Nanobody design against a DinB-like protein

A proline set within a helix, just after a histidine, is the most distinctive residue at this site on the DinB-like domain-containing protein from Sediminicola luteus. The binder is a nanobody of 125 residues.

Target: MNFVENEAMDQLQLLQDLEKRTRFALERAKYYASLSEERLTTRPTEGQWNVLECVAHLNQYCGFYHPQLDKQLRNASGGNGTFTSGWLGNYMVKAVSPGADKKKMKTFKKTAPIGQDLDVSVIEVFIQHQNDFLDLLALAHDHNLQPKKIKTMMPLVKLRLGDALRVQAYHNHRHIEQADQVLANLGT

Starting nanobody: QVQLVESGGGSVQAGGSLRLSCAASGNTFIINAMGWFRQGPGKEREGVASIYLFTDSTYYTDSVKGRFTISQDNAKNTIYLQMNSLKPEDTAMYFCAGAVGLLRGGLSASDYNYWGRGTQVTVSS

Predicted starting complex, target first:
Amino acid sequence: MNFVENEAMDQLQLLQDLEKRTRFALERAKYYASLSEERLTTRPTEGQWNVLECVAHLNQYCGFYHPQLDKQLRNASGGNGTFTSGWLGNYMVKAVSPGADKKKMKTFKKTAPIGQDLDVSVIEVFIQHQNDFLDLLALAHDHNLQPKKIKTMMPLVKLRLGDALRVQAYHNHRHIEQADQVLANLGT
Amino acid sequence: QVQLVESGGGSVQAGGSLRLSCAASGNTFIINAMGWFRQGPGKEREGVASIYLFTDSTYYTDSVKGRFTISQDNAKNTIYLQMNSLKPEDTAMYFCAGAVGLLRGGLSASDYNYWGRGTQVTVSS
Repeated sequence: MNFVENEAMDQLQLLQDLEKRTRFALERAKYYASLSEERLTTRPTEGQWNVLECVAHLNQYCGFYHPQLDKQLRNASGGNGTFTSGWLGNYMVKAVSPGADKKKMKTFKKTAPIGQDLDVSVIEVFIQHQNDFLDLLALAHDHNLQPKKIKTMMPLVKLRLGDALRVQAYHNHRHIEQADQVLANLGT
Repeated sequence: QVQLVESGGGSVQAGGSLRLSCAASGNTFIINAMGWFRQGPGKEREGVASIYLFTDSTYYTDSVKGRFTISQDNAKNTIYLQMNSLKPEDTAMYFCAGAVGLLRGGLSASDYNYWGRGTQVTVSS
């Protein structure tokens, strides 16, 4: 499938795309916050996540990646307007993108909060995380995104700053689409 | 919601040590970071130390670097502040705090959403 292939990207265009995906997730989260608790907690089928569980899953990744991105972006040198992705970054983006289906929903260190008594505060937290991520994307505009400094859940495996930004935005988008599908399956 | 309960405060002689604990309960998985703040008599509340719970990244105010260590026990939803080489100027009410989002600078009280009631630390000369 993949060989070692680096994709050079216009950095402004990349970050604008990630900002657009993030604003979409933010808009959907605001909509979810307006829904009844019944709609947010109902599962379409046994073993499928409800809306709150999709969002809670995303909050775990935000908690893991956002502090690292903040630290490393503030320490990064100035950029030159391009970003070249790594093979691992491209692999992970593809694996977490909308349409890439995999049923492994475990968190990296803790049991996922699936099946726990979640409430709307999960959505409010996610909204905060998306606003924080928009700030990180804004910070990224003027910085070199090449440094391979972002730890992943796999020991000793790191991502480039730009690839971690991509993974986060695409992963958020994937599970927001999943949450929207849950709501569609419940009807109006 | 999230409840934060501090313990471990008390009185010690200068040069002594204390270990503070803060146990979080309730909806704790939403908390991204926790920290310790203090308020001395007639002073503003100031940040002392903070930690991101997922990465163990820490921040310290300059006056405690090398003397205080923040740490966590994820299984117990608890953070600690080991305070060594205590000085009379460390005398304060110490508060545990929890944050949902990013810490802008690590030690700004405005970044924290949840607060404990505090525990008194008194250091005599």

Residues are numbered sequentially along each chain, not by an antibody scheme. All structures and effects described here are a structural model's predictions, plausible but untested. Each mutant is made from the best design so far, called the working design, and is compared with it.

1. Q: Is the D111->S mutant predicted to be a stronger or weaker binder than the working design? A: Much weaker. The binder's D111, in CDR3, has no steady contact with the target, yet with serine there the nanobody cannot be placed reliably. Contacts do not explain this; the aspartate may help the loop hold its shape.

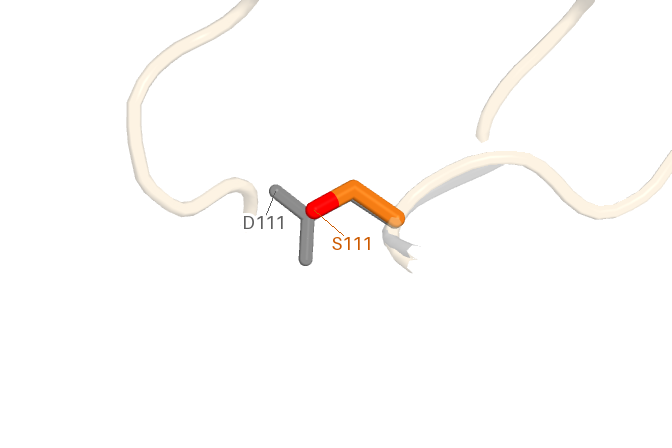
D111->S laid onto the earlier pose, with the old side chain gray and the new one orange; target residues, blue in these close-ups, are too distant to appear. These views use one predicted model apiece and draw its polar contacts as dashes; the description keeps to bonds found in a majority of the models.

2. Q: How would Y52->P change the predicted interaction with the target? A: It would weaken it. Y52, in CDR2, rests against the target's P67, and the mutant has no dependable pose. Aromatic rings pair well with proline rings, so losing the tyrosine probably removes a useful contact. Proline also restricts the backbone.

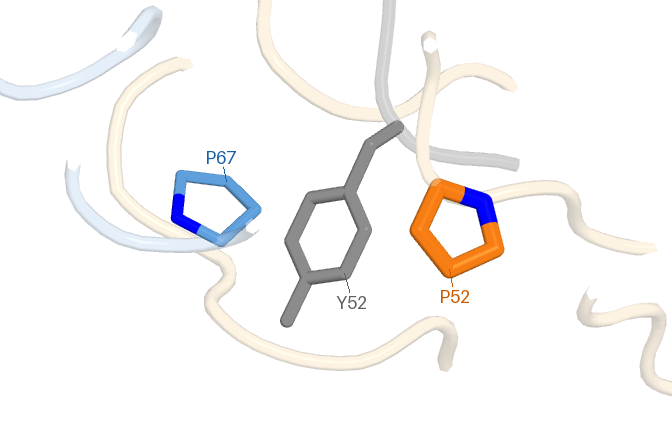
Y52->P beside the target's P67.

3. Q: Relative to the working design, is the mutant with L102->Y and R104->Y modelled as a tighter or a looser binder? A: Far looser. In CDR3, L102 lies against the target's H66, P67, D132 and L136, with a backbone hydrogen bond to D132, while R104 forms salt bridges with the target's D132 and D135. The mutant's placement is uncertain. Added bulk and lost positive charge could each be responsible.

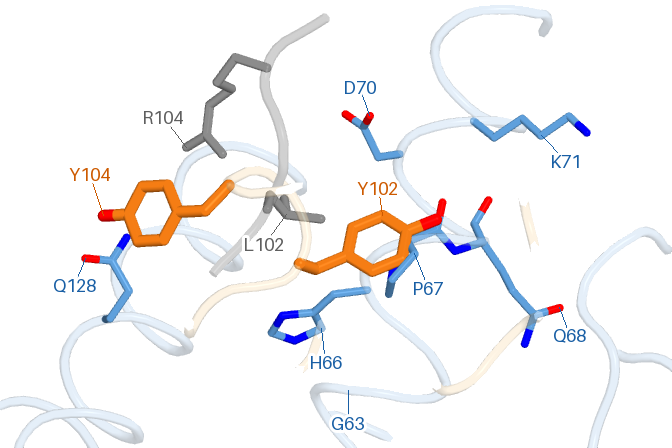
L102->Y and R104->Y laid onto the earlier pose, near target residues including H66, P67, D70 and K71.

4. Q: Is the mutant with Y52->I and V100->L expected to bind more strongly or more weakly? A: Much more weakly. Y52 covers the target's P67, and V100, in CDR3, touches the target's V125. No trustworthy pose emerges after the change. Both new side chains are hydrophobic, but isoleucine lacks a flat ring and leucine reaches farther than valine. Their effects cannot be separated here.

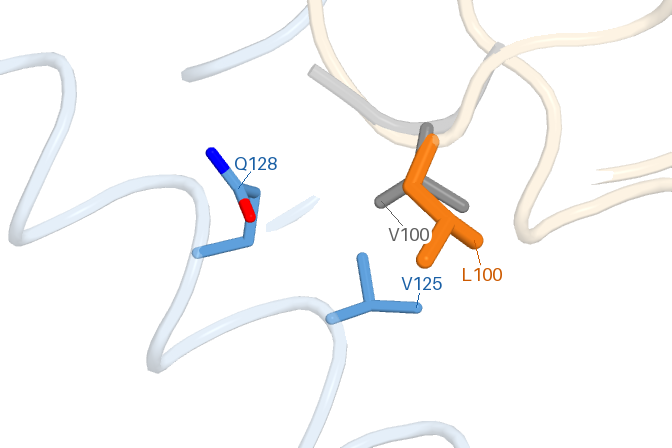
V100->L laid onto the earlier pose, with the target's V125 and Q128.

5. Q: How would S57->D change the modelled interaction? A: It would strengthen it. Neither serine nor aspartate at this CDR2 position holds a steady contact with the target, so the reason is unclear. The target's K71 is nearby, and a negative charge may suit that neighborhood. D57 joins the working design.

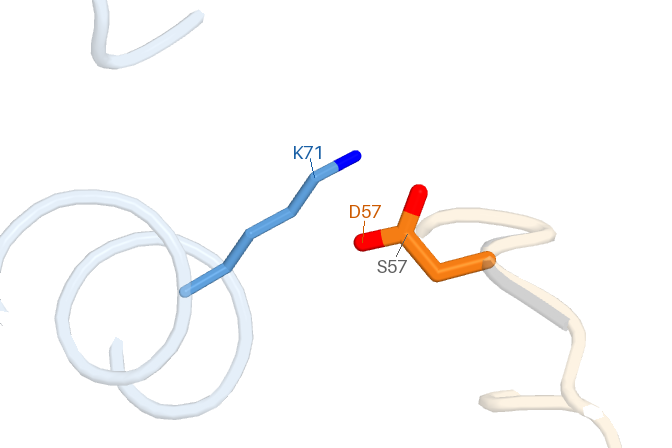
S57->D with the target's K71.

6. Q: Relative to the working design, is the L102->F mutant predicted to be tighter or looser? A: Far looser. The binder's L102 nestles among the target's H66, P67, D70, D132 and L136, its backbone hydrogen bonded to D132. With phenylalanine, the model finds no convincing arrangement. The side chain is still hydrophobic, which suggests that a broad, rigid ring is the wrong shape for this space.

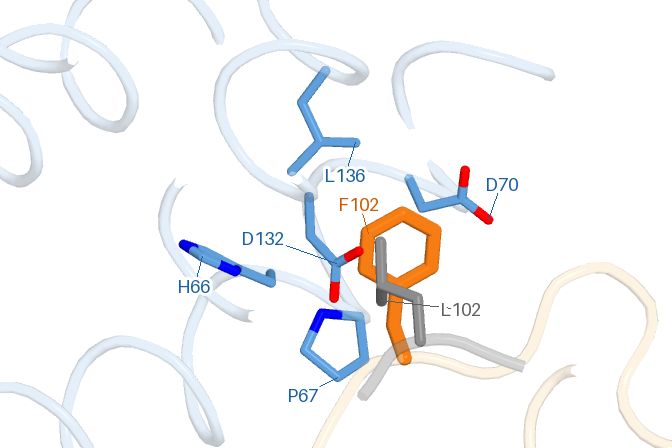
L102->F among the target's H66, P67, D70, D132 and L136.

7. Q: Is the mutant with F29->M and L102->F a stronger or weaker binder in the model? A: Much weaker. F29, in CDR1, leans on the target's L118, and L102 occupies the space beside the target's H66 and P67. Again the pose is unresolved. Since L102->F does similar harm alone, this says little about methionine at position 29, except that it offers no rescue.

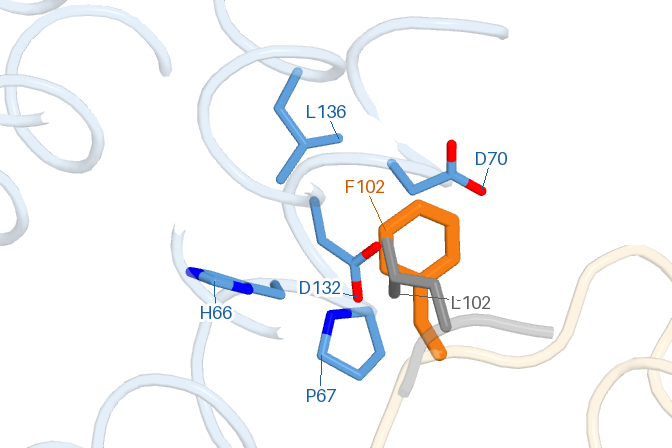
L102->F in the double mutant, with the target's H66, P67, D70, D132 and L136.

8. Q: How would L53->F with D57->T change the predicted interaction? A: It would weaken it greatly. In CDR2, L53 only grazes the target's K110, and phenylalanine there makes no lasting contact. Position 57 has none before or after. The contacts give little explanation, though the mutant gives up a charge that helped earlier and adds a ring that finds no partner.

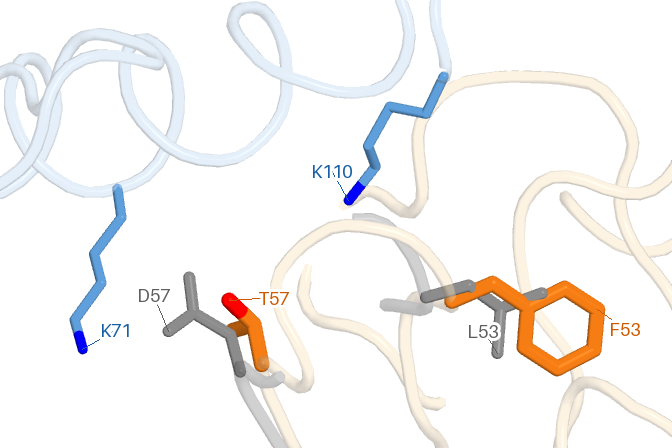
D57->T and L53->F with the target's K71 and K110.

9. Q: Compared with the working design, is the L102->K mutant expected to be tighter or looser? A: Far looser. Lysine might seem suited to the target's D70 and D132, but the leucine it replaces also touches the target's H66, P67 and L136, and the mutant has no credible pose. Together with the phenylalanine result, this suggests that the spot favors a compact nonpolar side chain despite the surrounding acids.

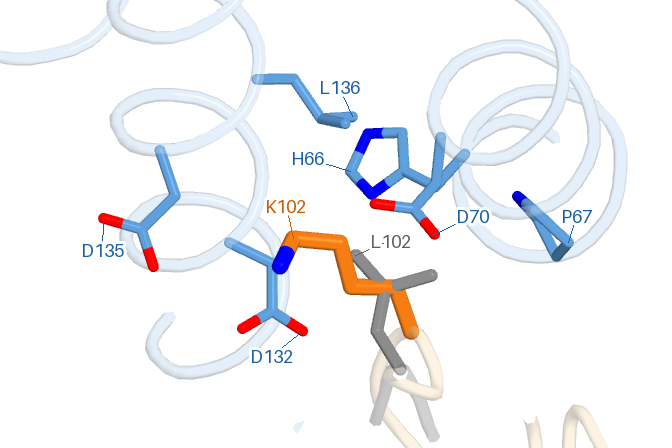
L102->K among the target's H66, P67, D70, D132, D135 and L136.

10. Q: Is the Y52->R mutant predicted to be a stronger or weaker binder? A: Much weaker. Tyrosine lies on the target's P67, whereas with arginine the nanobody's position becomes doubtful. Proline offers no charge to pair with, and a long, flexible side chain is probably a poor substitute for a ring.

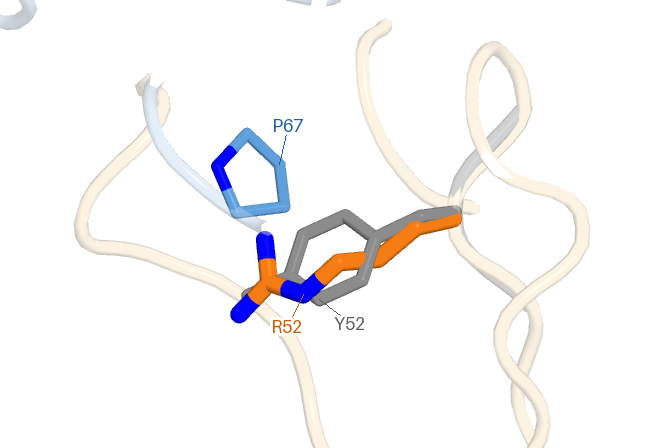
Y52->R laid onto the earlier pose, beside the target's P67.

11. Q: How would F54->M with G101->N change the computed interaction? A: It would strengthen it greatly. In CDR2, F54 touches the target's G63, F64 and K110; methionine keeps F64 and K110, leaves G63 and reaches M153. In CDR3, G101 merely brushes the target's Q128 and D132, while asparagine sits against H129 and hydrogen bonds to D132. The binder's F29 also moves from the target's L118 to A56, T111 and A112. A flexible nonpolar chain and a new polar anchor both make chemical sense, but neither can take sole credit. Both enter the working design.

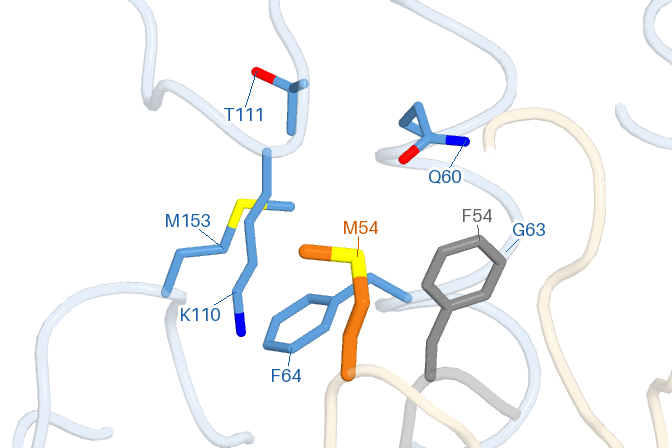
F54->M with the target's Q60, G63, F64, K110, T111 and M153.

12. Q: Relative to the working design, is the L107->V mutant modelled as tighter or looser? A: Tighter. Neither side chain at this CDR3 position has a steady hold on the target. Elsewhere, the binder's R104 gains contact with the target's R74, and the binder's F29 loses a backbone hydrogen bond to the target's Q60. The effect is presumably indirect, perhaps through how the loop settles. V107 is kept.

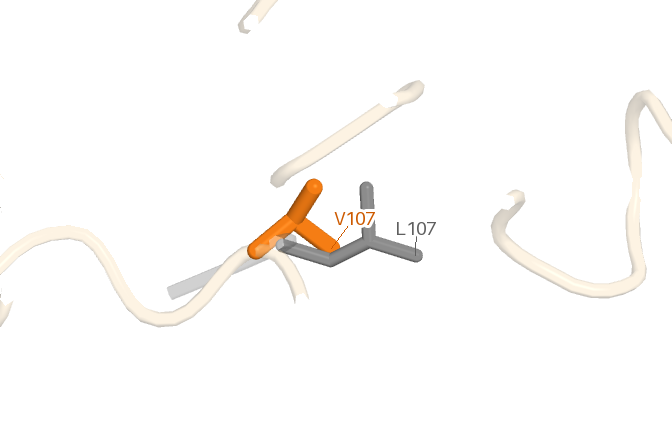
L107->V, with no target residue near enough to draw.

13. Q: Is the mutant with M54->F and A99->S expected to be a stronger or weaker binder? A: Weaker. Phenylalanine touches the same target residues as methionine, namely F64, K110 and M153, and position 99, in CDR3, has no steady contact either way. The binder's N101 gains a hydrogen bond to the target's H129, but the binder's T55 loses its backbone bond to the target's K151. The ring may nudge CDR2 out of place, although the serine could also be at fault.

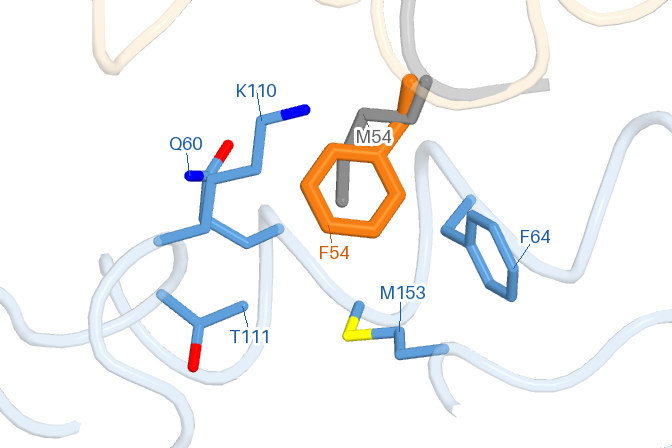
M54->F with the target's Q60, F64, K110, T111 and M153.

14. Q: How would N32->L with L102->I change the predicted interaction? A: It would weaken it greatly. N32, in CDR1, hydrogen bonds to the backbone of the target's G63; leucine keeps the touch but cannot make the bond. Position 102 by now only skims the target's P67, as leucine or isoleucine. The binder's N101 also loses its bond to the target's D132, while the binder's F29 regains its backbone bond to Q60. The lost polar anchors are a plausible cause, but either mutation could be to blame.

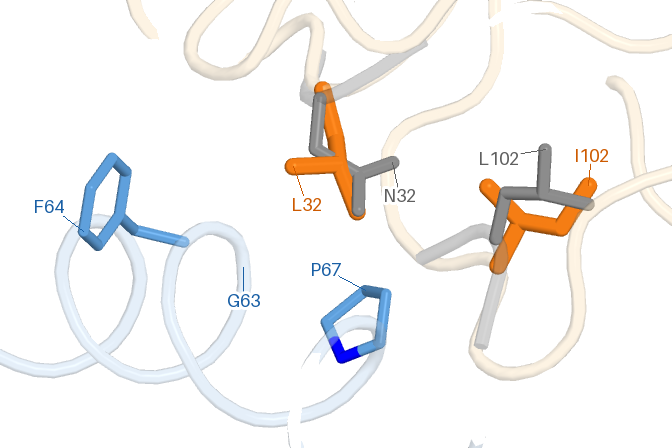
N32->L and L102->I with the target's G63, F64 and P67.

15. Q: Made in the current working design, does Y52->R give a tighter or a looser predicted binder? A: Far looser. This time the mutant has a pose, and arginine touches the target's P67 as tyrosine does. However, the binder's N32 loses both its packing and its hydrogen bond at the target's G63, and the binder's T55 comes away from the target's Q68. Tyrosine seems to support neighboring contacts as well as making its own.

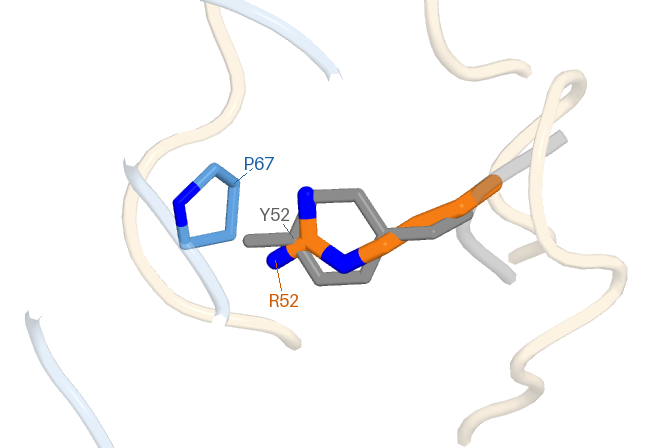
Y52->R against the target's P67.

16. Q: Is the mutant with M54->F and N101->G computed to be a stronger or weaker binder? A: Weaker. Glycine gives up the hydrogen bonds to the target's Q128 and D132 and the contact with H129. Phenylalanine keeps the target's F64 and K110 but trades M153 for Q60, G63 and F108. The pose shifts: the binder's F29 leaves A56 and Q60 for L118, its N27 swaps a bond to the D117 backbone for one to D119, and its I30 meets V125. This reversal supports M54 and N101 as a pair without separating them.

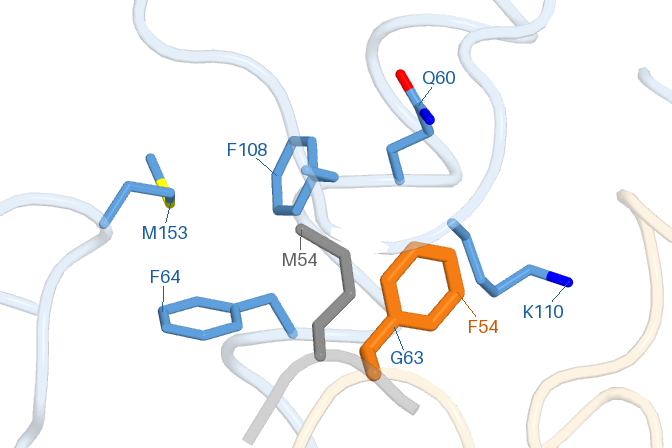
M54->F with the target's Q60, G63, F64, F108, K110 and M153.

17. Q: How would Y52->M change the modelled interaction? A: It would weaken it greatly. Methionine still touches the target's P67, and the binder's N101 gains a hydrogen bond to the target's H129. But CDR1 slips, with N27 losing its bond to the target's D117 backbone and F29 leaving the target's T111 and A112. Merely reaching the proline appears insufficient; the tyrosine's shape may help seat the whole nanobody.

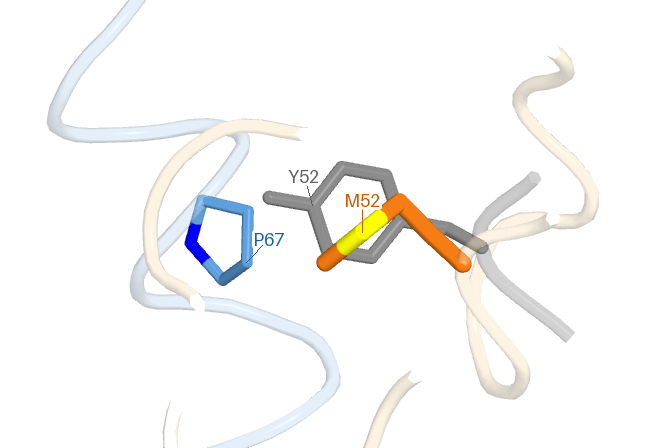
Y52->M against the target's P67.

The best design overall is mutant 12, which carries F54->M, S57->D, G101->N and L107->V. It is predicted to bind far better than the start, and its interface is modelled with confidence.

Final nanobody: QVQLVESGGGSVQAGGSLRLSCAASGNTFIINAMGWFRQGPGKEREGVASIYLMTDDTYYTDSVKGRFTISQDNAKNTIYLQMNSLKPEDTAMYFCAGAVNLLRGGVSASDYNYWGRGTQVTVSS

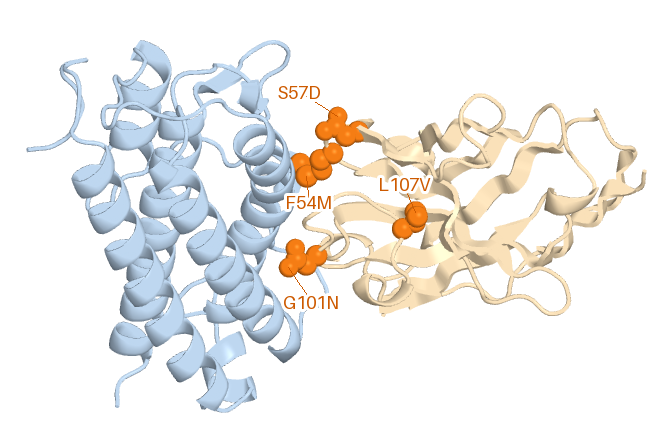
The final complex, with the target pale blue, the binder pale orange and the side chains that differ from the start as orange spheres.

What does this target want from a binder? The predictions favor tyrosine at binder position 52, over the target's P67; every replacement tried fares worse, though no other aromatic is among them. They also favor flexible, nonpolar M54 against the target's F64, K110 and M153, together with N101, whose amide bonds to the target's Q128 and D132. Aspartate suits position 57 and, in the final model, forms a salt bridge with the target's K151. Valine is preferred to leucine at 107, apparently for indirect reasons.

Other contacts complete the modelled interface, though none is tested alone. In CDR1, aromatic F29 lies among the target's A56, Q60, T111, A112, P113 and Q116, while N27 and N32 bond to the target's backbone at D117 and G63. In CDR2, T55 touches the target's F64 and Q68 and bonds through its backbone to K151. In CDR3, nonpolar V100 meets the target's V125, L103 lies on H66, D70 and D132, and positively charged R104 pairs with D70, despite the like charge of the target's R74 nearby.

The predictions argue against a ring or a positive charge at binder position 102, at least in the earlier pose, against giving up the N32 and N101 hydrogen bonds, and against assuming that a residue with no target contact, such as the binder's D111, is free to change.